# Tuning a minibinder against a MarR-type protein

The starting design is a 70-residue helical minibinder, modelled against an HTH MarR-type domain-containing protein from Secundilactobacillus collinoides. Every structure and binding outcome here is computed, and none comes from a measurement.

Target sequence: MIEKKAEIDRTISFLNIASRNAQVLLDQALKPLNLNTSNYYFILKIAGHADLTQDQLFNLIHLDHSNVTRRLDQLMQLGMVTKIRSTKDGRQWRLSLTDSGLALVPQIEQAVTAVNAKFFHRLTPVQVQTLTVLLTHLQEE

Starting binder: SAEGSRDFGLIPSREYVKNIYIIAARRSRDRGEPLTDEEIRNYASMLRNHLDDDEAYNEALRYLEEYARR

Computed backbone of the complex, before any changes:
């Protein structure tokens, strides 16, 4: 009982440490792009869903709407994202990447790939796959 | 979806290529002028980054150049 509880406590602690380490690496890799772990994936979502509305982005991002709006505003201020009025419905806003935002996509993908390689360098591909499967079991259904 | 906020991986090449066409076409249309050679080269470089297959890249490039003439 005491050993089993100590083992569970260590696992949660290592999970928290690993998550923080991954975020530090990713923040460092994104900094030259003027991005961070809180906003970079908005660019990937917009790039991965052509003609996306702001309401559709709210559904893709599991944060409250004020958080999503604030991070979107940051990207617009940086000149990476813009809003376009729909020609069919002048009250709907569609999200678009600027040329700068579009050019950032491969740079973000390269940064994420490099971080993944560095973060998992002590694990084999099979071990990473196993970890992914185990982590999916911890998600809410 | 399972790809929600936790997915930090690559985006589908098909969607990124579609975004390039939409953005390029809008830029030409909004100016009322064709894309410059430099703009075409920049978009073509983006296409190359996401399309490893030469046949797919050449087809995508032909579509890009077609939009650039409009």
């Amino acid at each position: 009982m005491i050993e089993k509880k100590a083992e569970i406590d260590r696992t949660i602690s290592f999970l928290n440490i690993a998550s923080r380490n991954a975020q530090v690496l990713l923040d460092q890799a994104l900094k030259p792009l003027n991005l961070n772990t809180s906003n970079y994936y908005f660019i990937l979502k917009i790039a991965g869903h052509a003609d996306l509305t702001q309401d559709q982005l709210f559904n893709l991002i599991h944060l409250d709407h004020s958080n999503v709006t604030r991070r979107l505003d940051q990207l617009m201020q940086l000149g990476m994202v813009t809003k376009i009025r729909s020609t069919k419905d002048g009250r709907q806003w569609r999200l678009s990447l600027t040329d700068s935002g579009l050019a950032l996509v491969p740079q973000i993908e390269q940064a994420v790939t490099a971080v993944n390689a560095k973060f998992f360098h002590r694990l084999t591909p099979v071990q990473v796959q196993t970890l992914t499967v185990l982590l999916t079991h911890l998600q809410e259904e | 979806s399972a790809e929600g906020s936790r997915d930090f991986g690559l985006i589908p090449s098909r969607e990124y290529v579609k975004n390039i066409y939409i953005i390029a076409a809008r830029r030409s249309r909004d100016r009322g002028e064709p894309l410059t050679d430099e703009e075409i080269r920049n978009y073509a470089s983006m296409l190359r980054n996401h399309l490893d297959d030469d046949e797919a890249y050449n087809e995508a490039l032909r579509y890009l150049e077609e939009y650039a003439r409009r």

The binder's N-terminal loop lays I11 against target L44, A47, G48 and V105. Helix 1 runs past target A50 and L102 to the strand residues I84, S96 and L97, and its R27 forms a salt bridge with target D99. Helix 2 adds hydrogen bonds from Y43 to target D99 and from H50 to target E109.

Each candidate carries substitutions in the binder and is compared with the baseline, the best design up to that point.

## Helix 1 and the N-terminal loop

The first candidate is R26N. In helix 1, the arginine rests against target I84 and hydrogen-bonds to target S96. The variant shows reduced predicted binding. It has no reliable pose, so its contacts cannot be read, but the shorter asparagine may reach the strands poorly in this setting.

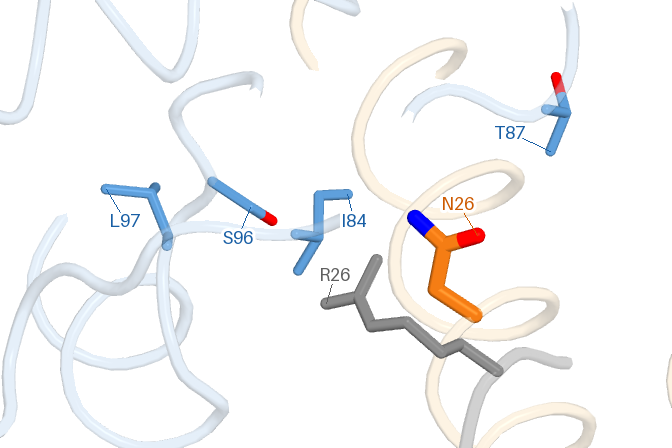
R26N near target I84, S96 and L97, with the old side chain gray, the new one orange and target residues blue. The close-ups each come from a single predicted structure, whose polar contacts are dashed; the discussion ignores those that don't recur across predictions.

Next come Y16R and I20F together. Both original residues touch target L102, and Y16 also hydrogen-bonds to its backbone and contacts target V105. The predicted call is much worse, with no dependable placement of the binder. A charge or extra bulk could each disturb this nonpolar patch, and the pair does not separate them.

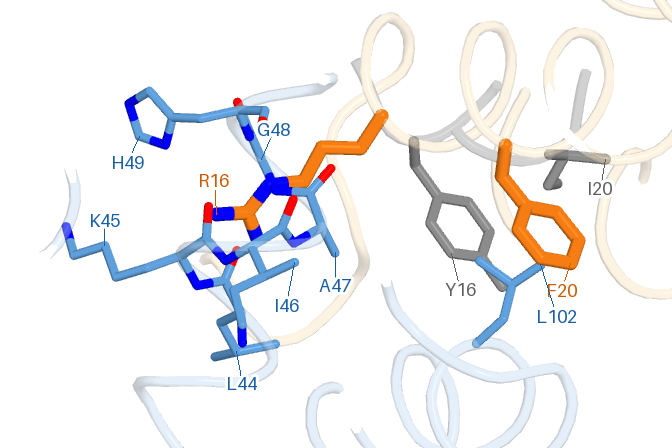
Y16R and I20F overlaid on the baseline pose, near target A47, G48 and L102.

E3Q removes a negative charge from a loop residue with no steady target contact. The result is a predicted affinity loss and an uncertain pose. The contacts do not explain it.

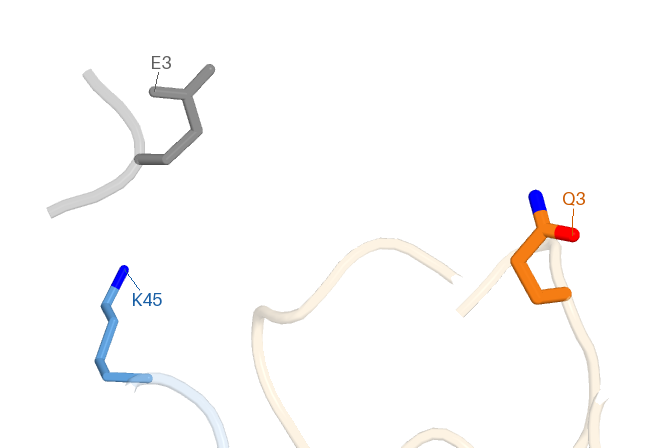
E3Q overlaid on the baseline pose, with target K45.

N19S and R26E alter two polar contacts: N19 hydrogen-bonds to the target A47 backbone and touches target A47 and A50, while R26 meets target I84 and S96. The variant shows weaker predicted binding and cannot be placed reliably. Serine may be too short for the backbone bond, or glutamate may be unwelcome near target D99.

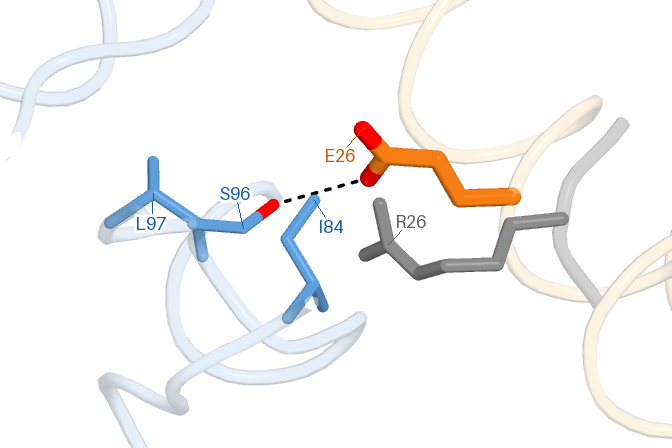
R26E beside target I84, S96 and L97.

I11M changes the loop residue that nestles among target L44, A47, G48 and V105 and whose backbone bonds to target E109. The computed call is worse, and the pose is unresolved. Methionine is also hydrophobic, so isoleucine's compact, branched shape probably matters.

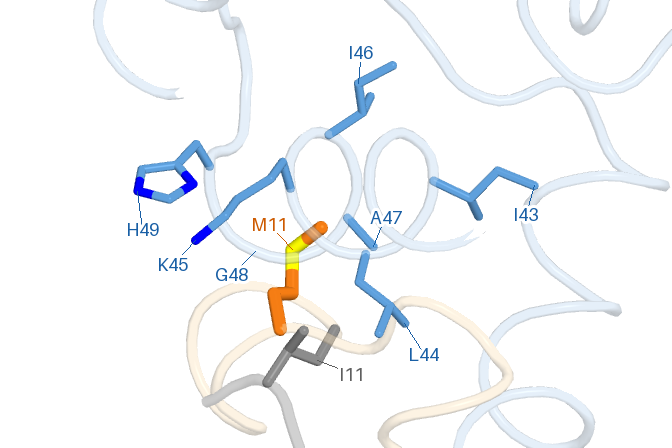
I11M overlaid on the baseline pose, near target L44, A47 and G48.

## Around target L102, E109 and D99

I20V trims a side chain touching target L102, and H50R replaces the histidine bonded to target E109. Together they bring a predicted affinity gain. V20 keeps its contact, and R50 forms a salt bridge with target E109. Binder Y16 also gains target P106, and R26 bonds to the target L97 backbone. The charge pair is a plausible cause, although valine may contribute. Both substitutions enter the baseline.

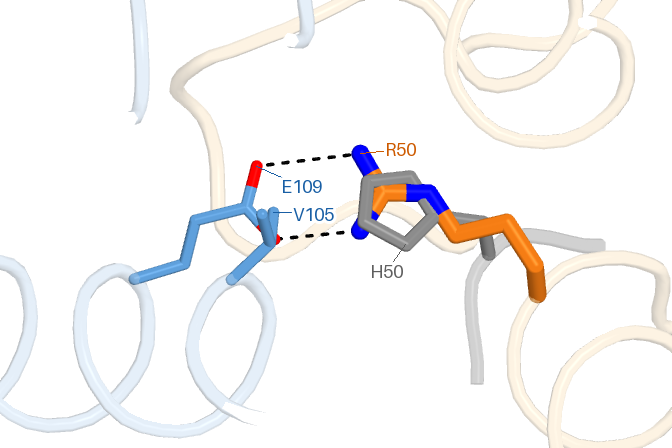
H50R with target V105 and E109.

The next candidate combines F8L and E15D. F8 touches target Y41 in the starting design but has no steady partner in this baseline; E15 lies against target G48 and bonds to the target A50 backbone. The variant shows reduced predicted binding. L8 finds no partner, and D15 keeps only the G48 contact. The binder shifts and loses the bond from its I11 backbone to target E109, which may account for the decline. Either substitution could be responsible.

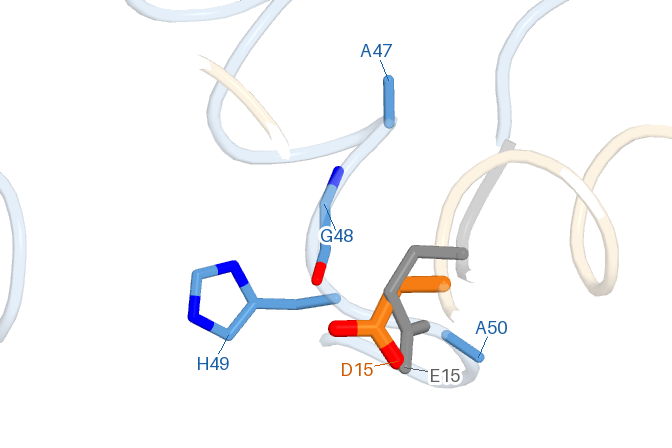
E15D beside target A47, G48, H49 and A50.

Y43R replaces the helix 2 tyrosine that leans on target D99 and hydrogen-bonds to it. The predicted call is far worse, and no trustworthy pose emerges. Arginine could in principle pair with aspartate, but binder R27 already does so. A second flexible cation is probably a poor exchange for a rigid ring that positions a hydroxyl.

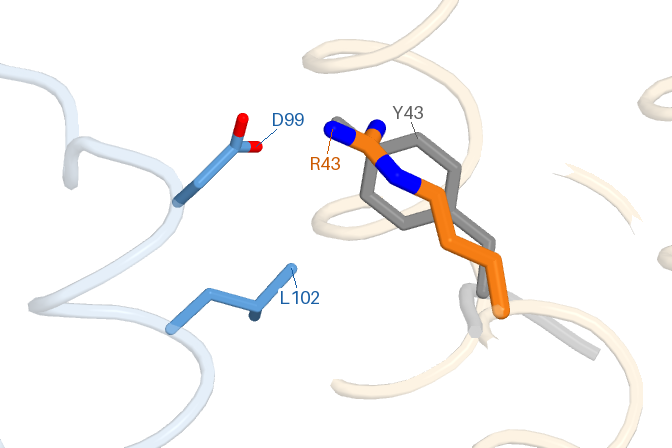
Y43R overlaid on the baseline pose, with target D99 and L102.

F8Y adds a hydroxyl to the unengaged loop residue, while Y16N removes the ring that touches target L102, V105 and P106 and bonds to the L102 backbone. A large predicted affinity loss follows, with no settled pose. Position 16 is the likelier cause, since asparagine cannot cover the same nonpolar surface, but it is not changed alone.

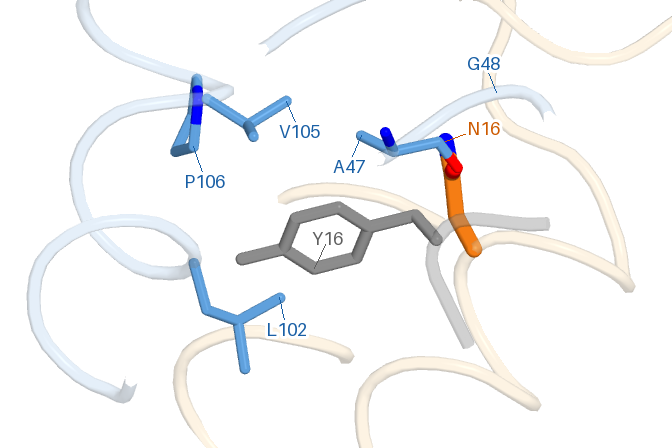
Y16N overlaid on the baseline pose, near target L102, V105 and P106.

## Helix 1 beside the target's strands

I23V removes one methyl group from a residue set against target L97, T98, D99 and L102. The variant shows improved predicted binding. Valine keeps all those partners, which suggests a tight space where a smaller side chain lets the helix sit more comfortably. V23 joins the baseline.

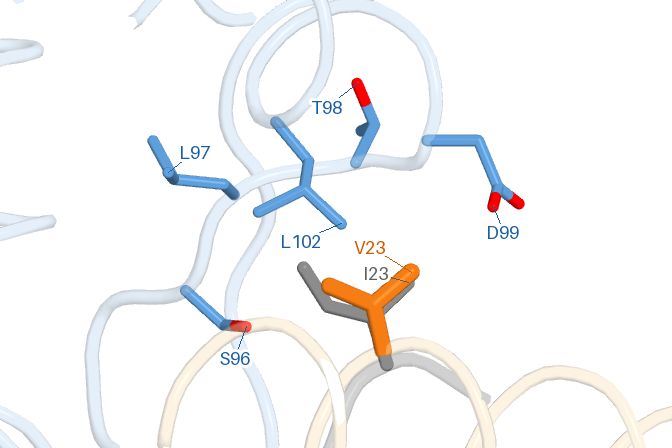
I23V against target L97, T98, D99 and L102.

R26N now returns, accompanied by M46I. Here R26 hydrogen-bonds to target S96 and the L97 backbone, and M46 touches target L102. The computed call is better. N26 bonds to target S96 and rests on I84, I46 only grazes target L102, and binder N19 gains contact with target L97.

R26N alone was unfavorable in the starting design. The smaller V20 and V23 may now bring asparagine within reach of the strands, or M46I may supply the benefit. Both substitutions are carried forward.

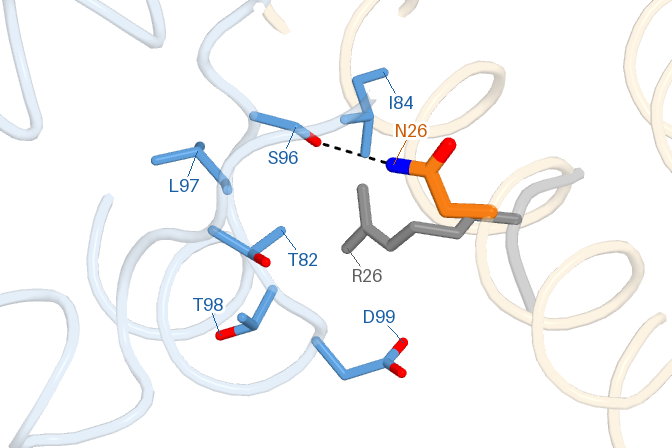
R26N beside target I84, S96 and L97.

V23I restores the methyl group at the site bounded by target L97, T98, D99 and L102. It brings a large predicted affinity loss. Isoleucine touches only L97 and L102, and the effects spread: binder N26 loses its bond to target S96, N19 leaves target L97, and the I11 backbone lets go of target E109. The extra bulk seems to prop the helix away from the surface.

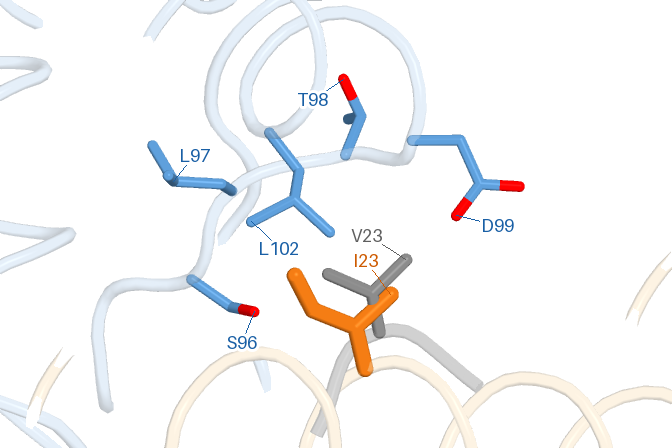
V23I near target L97, T98, D99 and L102.

N19A removes the amide that bonds to the target A47 backbone and touches target L97, while V20W puts a large ring where valine meets target L102. The variant shows sharply reduced predicted binding and no clear pose. A missing hydrogen bond and crowding are both plausible. Phenylalanine at position 20 also appeared in a poorly rated pair, which hints at limited room.

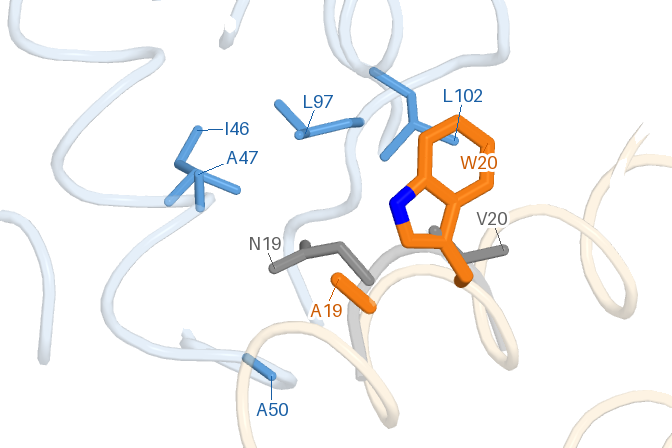
N19A and V20W overlaid on the baseline pose, near target A47, L97 and L102.

V23R places a long, charged side chain in valine's niche beside target L97, D99 and L102. It comes with Y63F, at a helix 3 position with no steady target contact. The predicted call is worse. R23 forms a salt bridge with target D99 and touches T98 and L102, but loses L97; F63 stays unengaged.

Binder N19, I46 and R50 gain contacts with target A50, D99 and P106, respectively, yet N19 leaves target L97 and N26 loses its bond to target S96. Those losses echo V23I, suggesting that a salt bridge does not repay a poorer fit, though Y63F may play a part.

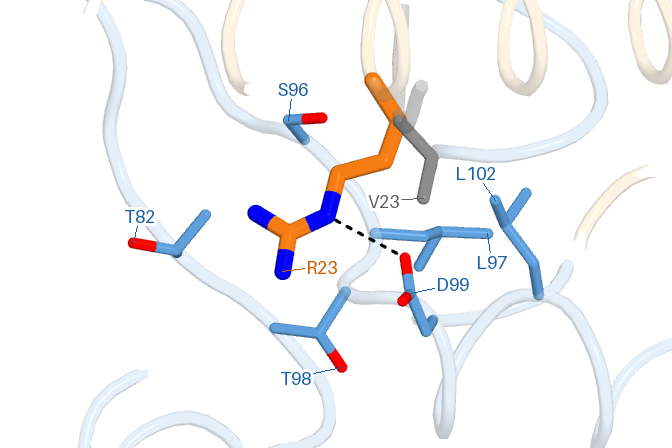
V23R with target L97, T98, D99 and L102.

N26K replaces the amide that touches target I84 and bonds to target S96. The outcome is a large predicted affinity loss, without a credible pose. Earlier baselines accommodated arginine here, so positive charge alone is an unlikely explanation. Lysine may lack the flat hydrogen-bonding group that arginine and asparagine both offer.

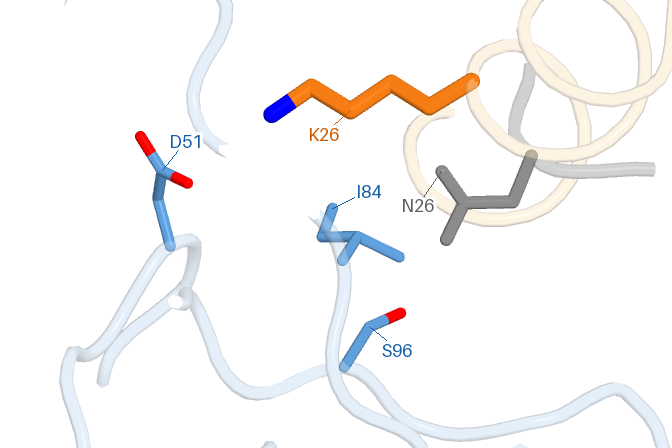
N26K overlaid on the baseline pose, near target D51, I84 and S96.

## The target's A47 to A50 turn

E15Q neutralizes the glutamate that lies against target G48 and bonds to the target A50 backbone. The variant shows essentially unchanged predicted binding, and the baseline keeps E15. Glutamine retains the G48 contact without the hydrogen bond, so neither that bond nor the charge seems essential. The earlier loss with F8L and E15D may therefore reflect aspartate's shorter reach or the change at position 8.

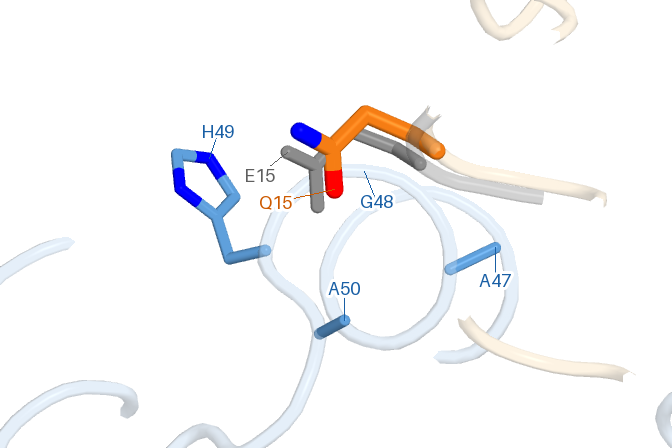
E15Q beside target A47, G48, H49 and A50.

N19D and N26D turn two amides into acids. N19 bonds to the target A47 backbone and touches target L97, while N26 meets target I84 and S96. The computed call is much worse, with the binder's placement in doubt. Aspartate matches asparagine in size but cannot donate a side-chain hydrogen bond, and the added charges may be repelled by target D51 or D99.

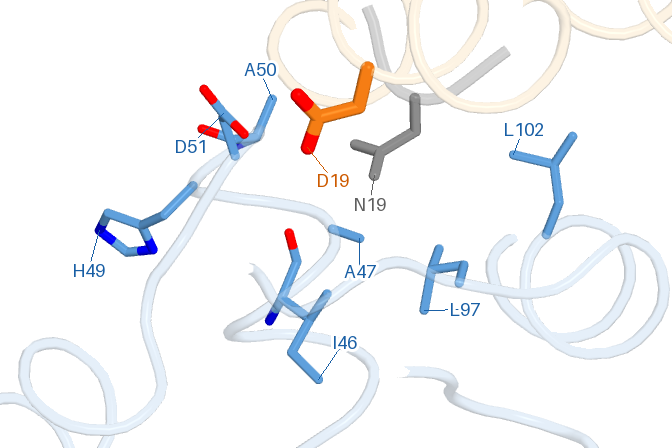
N19D overlaid on the baseline pose, near target A47, D51 and L97.

N19K lengthens the side chain between target A47 and L97, and R50L replaces the arginine paired with target E109. The pair gives a large predicted affinity loss and no reliable pose. Leucine cannot make the salt bridge, and lysine may overfill asparagine's place, but their shares remain unknown.

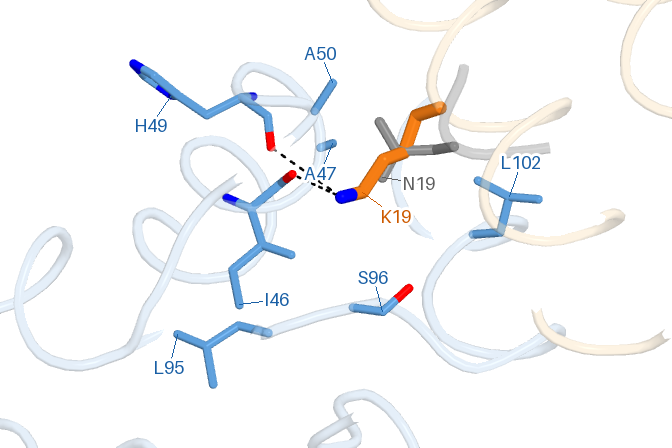
N19K near target I46, A47, A50 and L102.

## The interface as a whole

The best design carries I20V, I23V, R26N, M46I and H50R. Its predicted binding is far better than that of the starting design, and its interface is modelled with confidence.

Final binder: SAEGSRDFGLIPSREYVKNVYIVAANRSRDRGEPLTDEEIRNYASILRNRLDDDEAYNEALRYLEEYARR

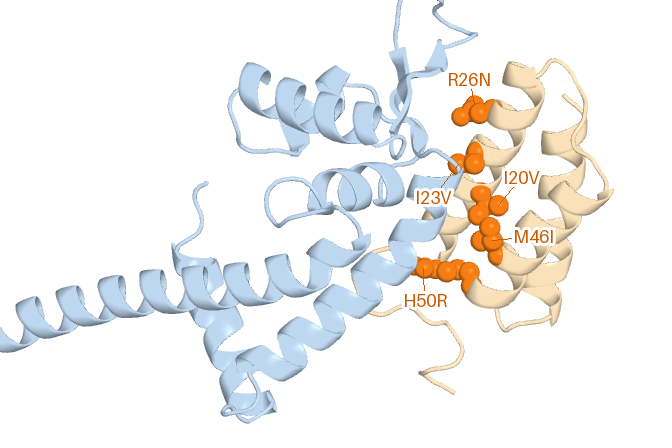
The final complex, with the target pale blue, the binder pale orange and side chains that differ from the start as orange spheres.

The predictions favor a close nonpolar fit around target L102. Binder position 23 gives the clearest lesson: valine is preferred over isoleucine in both directions of the swap. Valine at 20 and tyrosine at 16 complete this patch, although their evidence comes from paired substitutions. In the loop, the branched I11 suits target L44, A47 and G48 better than methionine does.

Around that core, the models favor well-placed polar groups: binder N19 for the target A47 backbone, N26 for target S96, Y43 and R27 for target D99, and R50 for target E109. The preference for N26 holds only alongside the other accepted substitutions. Position 15 tolerates either glutamate or glutamine.

The predictions argue against extra bulk at 20 and 23, lysine at 26, arginine at 43 and, less directly, acids at 19 and 26 or removal of the ring at 16. On this target, they favor side chains that let helix 1 sit closely, even over those that offer an additional salt bridge.